Designing an antibody Fv against a Brevibacterium DUF3024 domain-containing protein

A binder for this site must cover nonpolar side chains while accommodating charges of both signs, since a charge removed from water without a partner is costly. The target, a DUF3024 domain-containing protein from Brevibacterium, presents leucines and aromatic rings among glutamates, aspartates and arginines.

Target sequence: MAIPERDIRRIEEWCLEHSPEELRQRTYVTCTVSRLLVTISLWNLCPGRSGEDHDWIEETFARLRYTASRGEWSIYRMNRNLRWRYYDLFMPSPDINAALRCIDRDETFAFWG

Starting Fv: VH: EVQLVQSGAEVKKPGASVKVSCKASGYNPRFSTAYWVRQAPGQGLEWIGEIYVYYGVTNFNEKFKSRATLTVDTSTSTAYLELSSLRSEDTAVYYCARRPTETYWGQGTLVTVSS VL: DIQMTQSPSSLSASVGDRVTITCKASQNIYSRLAWFQQKPGKAPKGLIYSADILQSGVPSRFSGSGSGTDFTLTISSLQPEDFATYYCQQYRSKPYTFGQGTKVEIK

Modelled complex:
């Protein structure tokens, strides 16, 4: 019925690995767990292009979905129209680390740009 | 696939400098580092430092900080380790990886320091 | 700095044996530990990270366990290709540090 606790801990650890303290003044990653979904956002500090203040800009770019009936993870990405699309280059897998490695590697430049 | 290819072996005299390259491909570099480790003959592994490829931020083992320089040429996806004021105890194989936990590392670069 | 101590320094074993290597950290590193295999003349190869997560493509006879300060690498049934030196590495705190290595020899 729920995401395995072990998988939640691994996802949180992965997010911390992508938010190293030495980069926190420029960029960081957040993972938000909601029921069977984990939504991943990249945060960047943008210089005040039009003004003075620097603003943190959130780019929500990936979503992990856990299908409890099969015990499998799948990946969705945000397209240019701000719609979630199934990422069909990743076969659903019970191994959360496979999904995270796919996003991390980003061989198609679909996630990090 | 992820690939890291290093420059060839070097022979140097004491007091000289050496610059080792590590060319990377097969992944998005946004949060990757050039992670540098050395191994003296018959000895274990020693972390030198790292540079975040995209952001240019460095972390050093204090042992090397005064003599080591880490740089990245983003146009060629190549990271560089430069070590100055070489001594015979700097004789080692120098390895690169894209992060501390990486499965596959560069093939290594033997640096020999002798008179 | 966090000191990493491996034991034993070396061992001899036969094909099919269960081999256990331990690694002890001088401070709590939680699960921030990786295991590497290195064969003569080759670069290290990552086997395990986060103490117990097997890298892709690594045979299932390898496993890791532990947290905090005490960690174990186990090879459940030693194969001829497993003779190598094994290193642990902590990546909790900079400078990142390695154990001194454990040489596994096959009889």
């Amino acid at each position: 019925m729920a995401i395995p606790e072990r998988d939640i801990r691994r996802i949180e650890e992965w997010c911390l690995e992508h938010s190293p303290e030495e980069l926190r003044q420029r960029t960081y990653v957040t993972c938000t767990v909601s029921r069977l979904l984990v939504t991943i956002s990249l945060w960047n500090l943008c210089p005040g292009r039009s003004g003075e203040d620097h603003d943190w800009i959130e780019e929500t770019f990936a979503r992990l979905r856990y299908t409890a009936s099969r015990g499998e993870w799948s990946i969705y990405r945000m397209n240019r129209n701000l719609r979630w699309r199934y990422y069909d280059l990743f076969m659903p897998s019970p191994d959360i680390n496979a999904a995270l490695r796919c996003i991390d590697r980003d061989e198609t430049f679909a996630f990090w740009g | 696939e992820v690939q890291l290819v290093q420059s060839g072996a070097e022979v140097k005299k004491p007091g000289a400098s050496v610059k080792v390259s590590c060319k990377a491909s097969g992944y998005n570099p946004r949060f990757s580092t050039a992670y540098w480790v050395r191994q003296a003959p018959g000895q274990g592994l020693e972390w030198i430092g790292e540079i975040y490829v995209y952001y240019g931020v460095t972390n050093f083992n204090e042992k090397f900080k005064s003599r080591a320089t880490l740089t990245v040429d983003t146009s060629t996806s190549t990271a560089y380790l430069e070590l100055s004021s070489l001594r015979s105890e700097d004789t080692a194989v120098y390895y690169c990886a894209r992060r501390p936990t990486e499965t596959y590392w560069g093939q290594g670069t033997l640096v020999t320091v002798s008179s | 700095d966090i000191q990493m101590t491996q034991s034993p320094s070396s061992l001899s074993a036969s094909v099919g044996d269960r081999v256990t290597i331990t690694c002890k950290a001088s401070q709590n590193i939680y699960s921030r530990l990786a295991w590497f295999q290195q064969k003569p003349g080759k670069a290290p190869k990552g086997l395990i990270y986060s103490a117990d997560i097997l890298q892709s493509g690594v045979p299932s006879r390898f496993s890791g366990s532990g947290s905090g300060t005490d960690f174990t690498l186990t090879i459940s049934s030693l194969q001829p290709e497993d003779f190598a030196t094994y290193y642990c590495q902590q990546y909790r705190s900079k400078p990142y540090t390695f154990g001194q290595g454990t040489k596994v020899e096959i009889k």

All structures and outcomes here are computed, and none has been measured in a laboratory. Numbering is sequential along each chain. Binder residues carry the label VH or VL, and all others belong to the target. Each round makes one change to the baseline, the best design so far.

1. Changing VL Tyr49 to Ile is favored by the calculation. At this framework position, a hydrogen bond to Asn97 gives way to packing against Arg10. Elsewhere, VL Ile53 reaches Arg6, VL Ser56 bonds to Asp95 and VL Tyr91 bonds to Glu13, while CDR-H2 loses hydrogen bonds. The gain may come from this wider adjustment more than from isoleucine itself. The change joins the baseline.

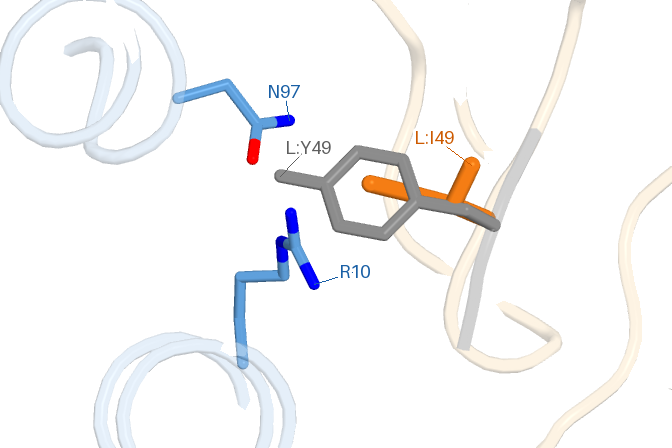
VL Tyr49 (gray) to Ile (orange), with target Arg10 and Asn97 (blue) and the old binder laid onto the new pose. Each close-up shows one of several predicted models, with close polar atoms joined by dashes; the description keeps to bonds found in a majority of the models.

2. With VH Arg98 changed to Lys, the modelled interaction gets stronger. This CDR-H3 arginine only grazes Asp104 and Arg105, and lysine makes no lasting target contact. Nearby, VH Thr101 gains a hydrogen bond to Asp104 as VH Arg99 loses its salt bridge there, and VH Pro29 settles against Phe109. The benefit therefore seems indirect. Lysine is carried forward.

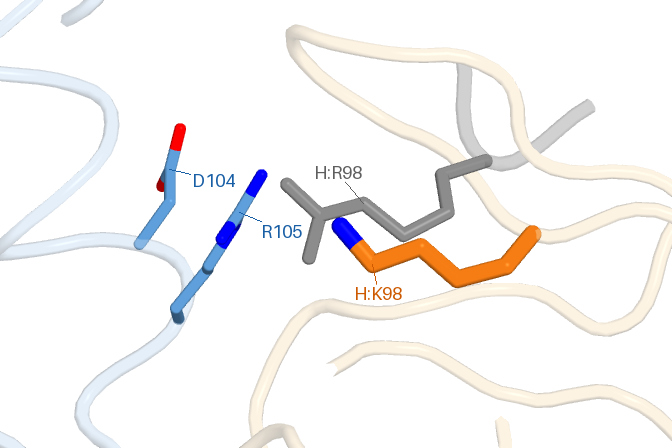
VH Arg98 to Lys, with target Asp104 and Arg105.

3. VH Tyr104 to Arg ranks lower. The tyrosine, in CDR-H3, hydrogen-bonds to Arg105, whereas arginine finds no steady partner, perhaps because the like charges repel. VH Arg99 gains contacts, but VH Phe31 loses its packing against His18, Thr27 and Val29. Tyrosine stays.

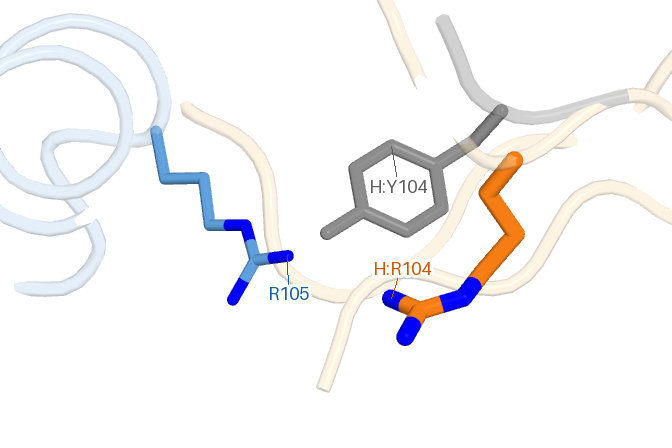
VH Tyr104 to Arg, with target Arg105 and the old binder superimposed on the new pose.

4. VH Phe31 to Ile is predicted to be damaging. From CDR-H1, the ring lies against His18, Thr27, Val29, Leu42 and Trp112. Isoleucine keeps His18 and Trp112 and touches Asp104, but misses the others, which sit on the target's strands. A shorter, branched side chain apparently cannot span this largely nonpolar patch, and the change is dropped.

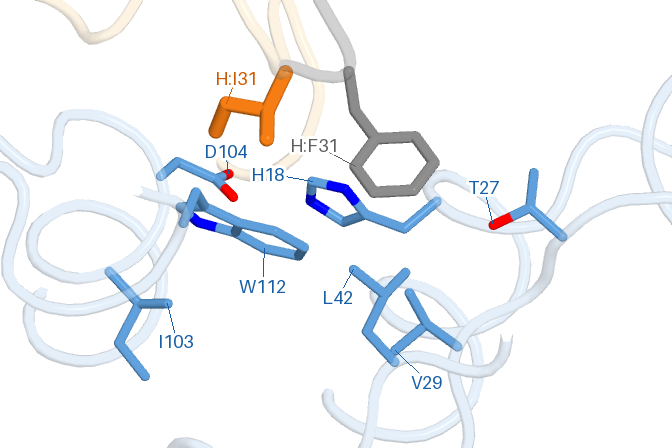
VH Phe31 to Ile, with target residues including His18, Thr27, Val29, Leu42 and Trp112.

5. The calculation strongly disfavors VL Asp52 to Ser. The aspartate, in CDR-L2, forms a salt bridge with Arg6, which neutral serine cannot reproduce. Loss of that pairing is a plausible cause, although the variant cannot be placed reliably enough to read its contacts. The baseline keeps aspartate.

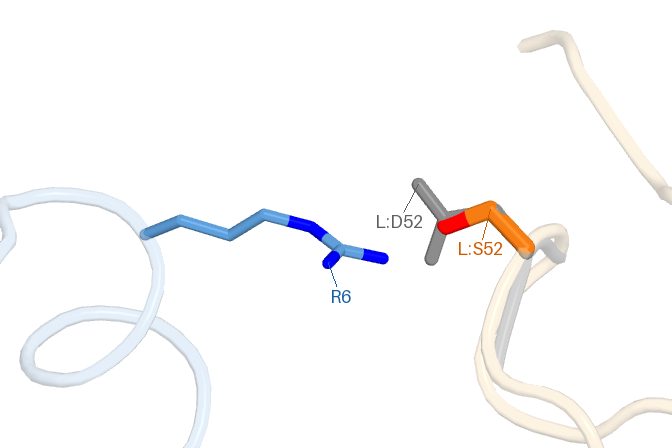
VL Asp52 to Ser, with target Arg6 and the variant laid onto the earlier pose.

6. VL Ile49 to Gly ranks far lower. Isoleucine now only brushes Arg10, and the glycine variant has no dependable modelled position on the target. So slight a contact hardly explains the loss. A substantial side chain may be needed to support neighboring CDR-L2, and isoleucine is retained.

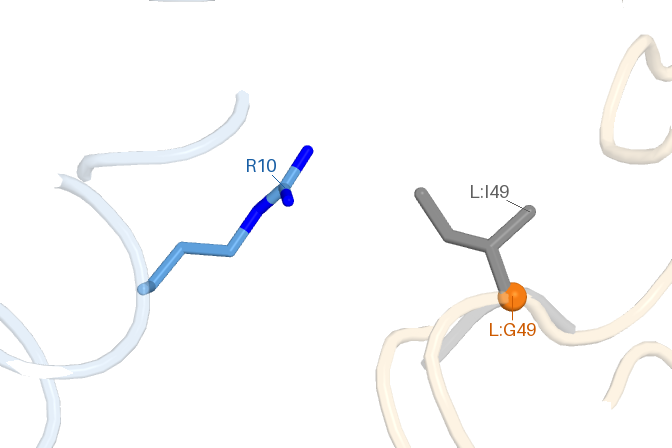
VL Ile49 to Gly, with target Arg10 and the variant superimposed on the earlier pose.

7. VH Val57 to Ile is predicted to be tolerated, with no clear gain. Both side chains rest against Glu22 and Leu23 from CDR-H2, and isoleucine also reaches Arg26. Valine seems already to supply the useful packing, and it remains in the baseline.

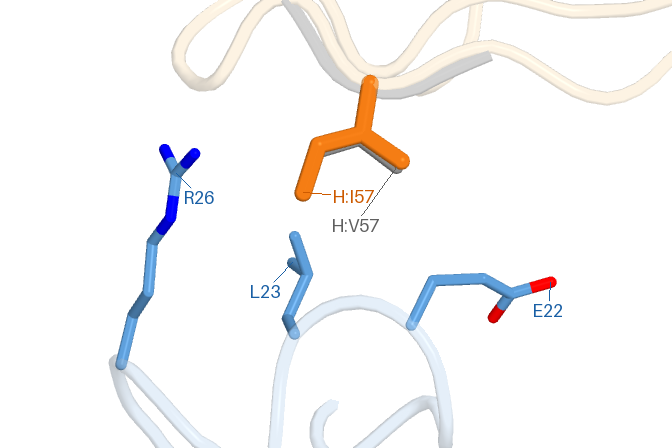
VH Val57 to Ile, with target Glu22, Leu23 and Arg26.

8. Changing VL Ser56 to Ala leaves the modelled interaction about the same. Either residue lies against Arg101 at the end of CDR-L2, which suggests that the serine hydroxyl contributes little. The change is not adopted.

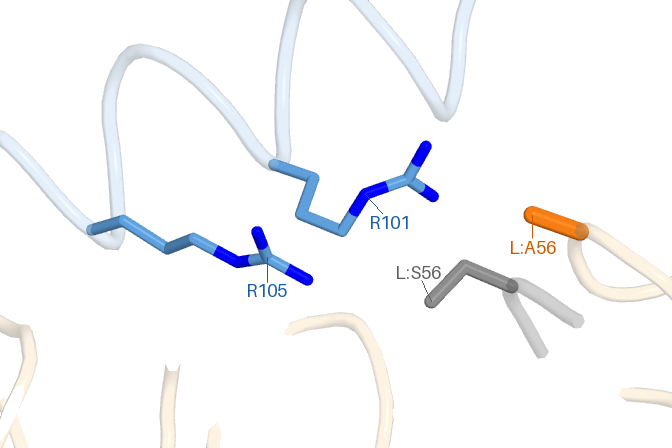
VL Ser56 to Ala, with target Arg101 and Arg105.

9. VH Val57 to Asp is predicted to be severely damaging. Valine contacts Glu22 and Leu23, while no trustworthy arrangement of the complex emerges with aspartate. A carboxylate here would probably repel the glutamate and make a poor neighbor for the leucine. Valine stays.

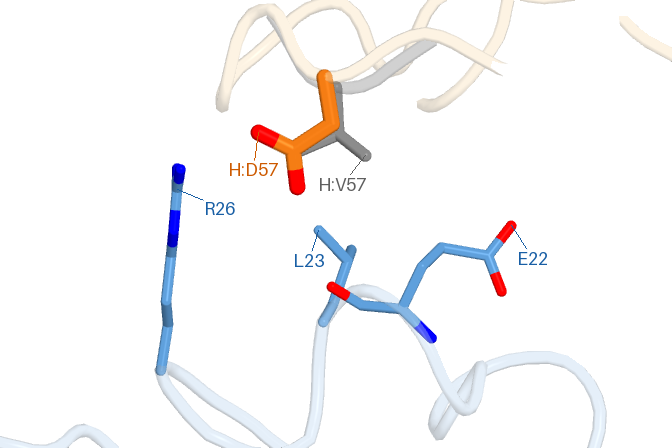
VH Val57 to Asp, with target Glu22, Leu23 and Arg26 and the variant placed in the earlier pose.

10. VH Asn59 to Gln ranks about level with the baseline. The longer CDR-H2 amide rests against Glu22 instead of hydrogen-bonding to it, and VH Val57 loses contact with that glutamate. This particular bond appears dispensable, but with nothing gained, asparagine is kept.

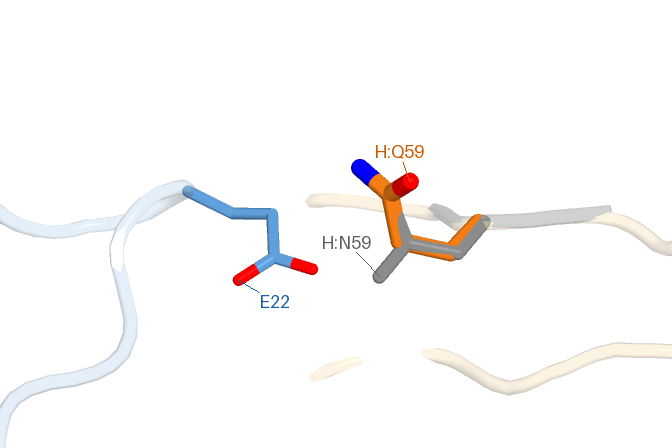
VH Asn59 to Gln, with target Glu22.

11. When VH Tyr55 is changed to Ser, the modelled interaction gets weaker. This CDR-H2 tyrosine covers Leu23 and Thr27 and makes a backbone hydrogen bond with Arg26, whereas serine scarcely reaches Leu23. VH Phe31 also loses His18 and Thr27, so the two rings may support each other on adjoining surfaces. The change is set aside.

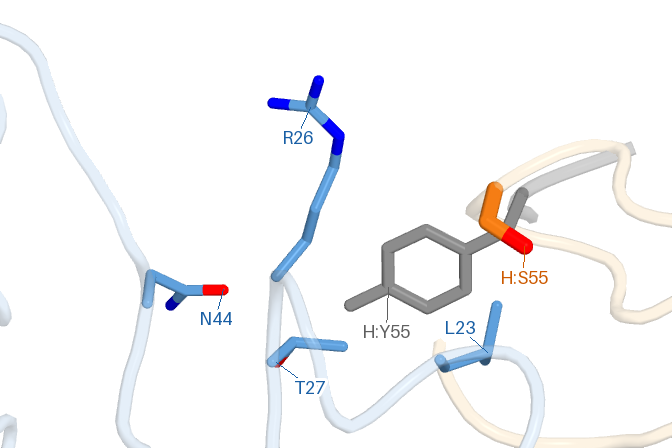
VH Tyr55 to Ser, with target Leu23, Arg26, Thr27 and Asn44.

12. VL Ser56 to Thr is neither favored nor disfavored by the calculation. Threonine hydrogen-bonds to Arg101, which serine simply lies against. Such a bond may only repay the cost of displacing water from the two groups. Serine remains.

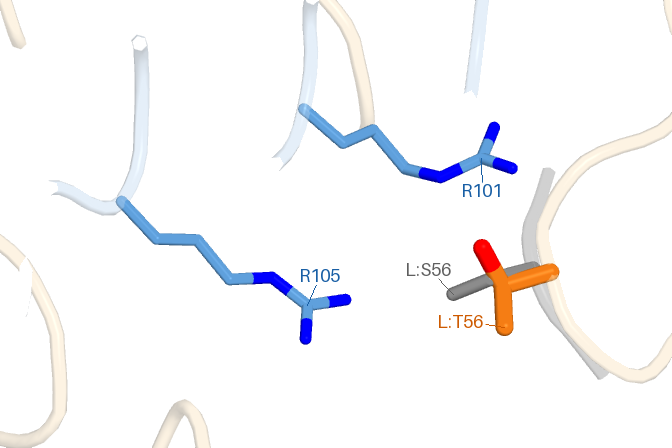
VL Ser56 to Thr, with target Arg101 and Arg105.

13. VH Val53 to Pro is disfavored by the calculation. Neither residue holds a steady contact with the target, yet VH Phe31 loses His18 and Thr27, and VH Pro29 loses Phe109. Proline restricts the backbone and may reshape CDR-H2 enough to disturb adjacent CDR-H1. Despite new contacts from VH Thr101, the variant is not carried forward.

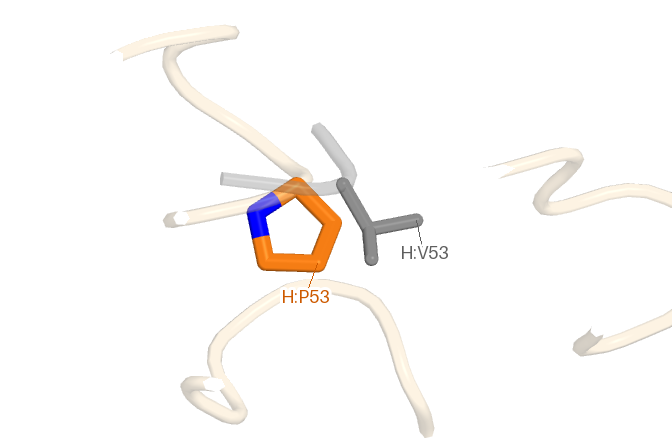
VH Val53 to Pro, with no target residue near enough to be drawn.

14. With VH Phe31 changed to Leu, the design ranks far lower. Leucine touches Asp104 and Trp112 but gives up His18, Thr27, Val29 and Leu42. The binder shifts on the target, and VH Arg30 loses its hold on Trp112. Together with round 4, this suggests that hydrophobicity alone cannot replace the reach and flat shape of the ring. Phenylalanine is retained.

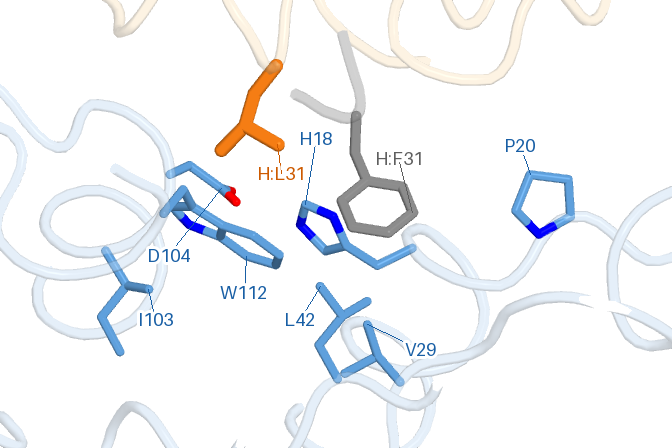
VH Phe31 to Leu, with target residues including His18, Val29, Leu42, Asp104 and Trp112.

15. VH Pro29 to Ser is predicted to be advantageous. In CDR-H1, proline rests on Phe109, whereas serine lies against Asp104 and Trp112 and hydrogen-bonds to Asp104, including backbone to backbone. VH Asn28 gains bonds to the backbones of Asp104 and Arg105 while losing one to Asp106. Serine brings a backbone NH, a hydroxyl and more flexibility, which plausibly let the loop pair with this stretch of the target. The variant becomes the baseline.

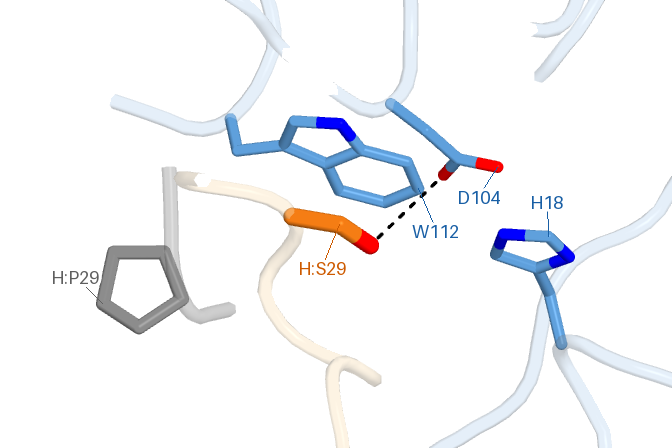
VH Pro29 to Ser, with target His18, Asp104 and Trp112 and the old binder laid onto the new pose.

16. VL Ile49 to Tyr, which restores the starting residue, ranks about the same. Isoleucine has no persistent target contact in this baseline, and tyrosine only skims Arg10, Asn97 and Arg101. VH Ser29 and VH Thr101 lose some contacts without evident cost. The advantage in round 1 thus seems to depend on the rest of the design. Isoleucine stays.

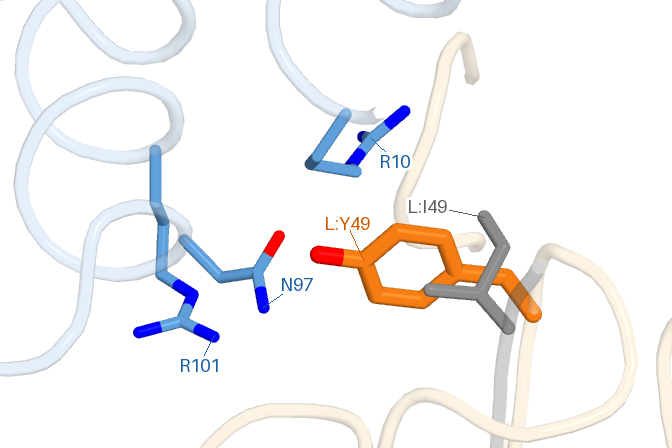
VL Ile49 to Tyr, with target Arg10, Asn97 and Arg101.

17. VL Tyr30 to Asp is predicted to be neutral. Neither residue engages the target steadily from this CDR-L1 position, which probably explains why so different a side chain is tolerated. The baseline is unchanged.

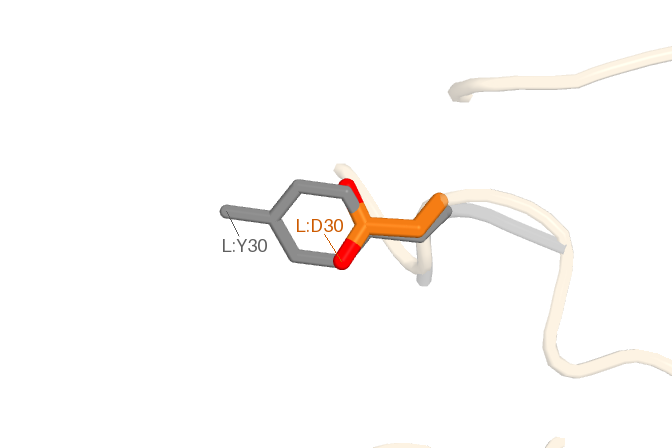
VL Tyr30 to Asp, with no target residue close enough to appear.

The best design is that of round 15, which combines VL Tyr49 to Ile, VH Arg98 to Lys and VH Pro29 to Ser. It ranks far higher than the starting Fv, and its interface is predicted with confidence.

Final Fv: VH: EVQLVQSGAEVKKPGASVKVSCKASGYNSRFSTAYWVRQAPGQGLEWIGEIYVYYGVTNFNEKFKSRATLTVDTSTSTAYLELSSLRSEDTAVYYCAKRPTETYWGQGTLVTVSS VL: DIQMTQSPSSLSASVGDRVTITCKASQNIYSRLAWFQQKPGKAPKGLIISADILQSGVPSRFSGSGSGTDFTLTISSLQPEDFATYYCQQYRSKPYTFGQGTKVEIK

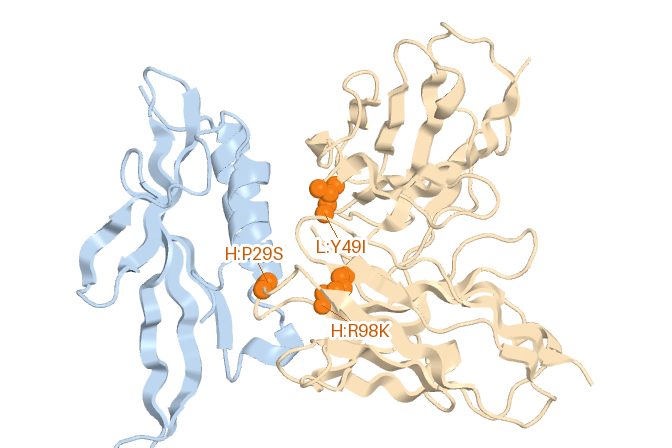
The final complex, with the target pale blue, the binder pale orange and the side chains that differ from the start as orange spheres.

Against this target, the predictions favor an aromatic ring at VH 31, spanning His18, Thr27, Val29, Leu42 and Trp112. Beside it, they favor tyrosine at VH 55 and a nonpolar valine or isoleucine at VH 57, both covering Leu23. Serine is preferred to proline at VH 29, where CDR-H1 pairs with the backbone of Asp104 and Arg105, and lysine is preferred to arginine at VH 98. Among the target's arginines, Arg6 is best served by the carboxylate of VL Asp52 and Arg105 by the neutral hydrogen-bonding partner VH Tyr104.

The calculation allows some freedom at VL 30, VL 56 and VH 59, and accepts either isoleucine or tyrosine at VL 49 in the final design. It disfavors smaller replacements for the rings at VH 31 and VH 55, an acid at VH 57 beside Glu22, and an arginine at VH 104 beside Arg105. It also disfavors glycine at VL 49 and proline at VH 53, positions that make little target contact but may hold the binding loops in shape.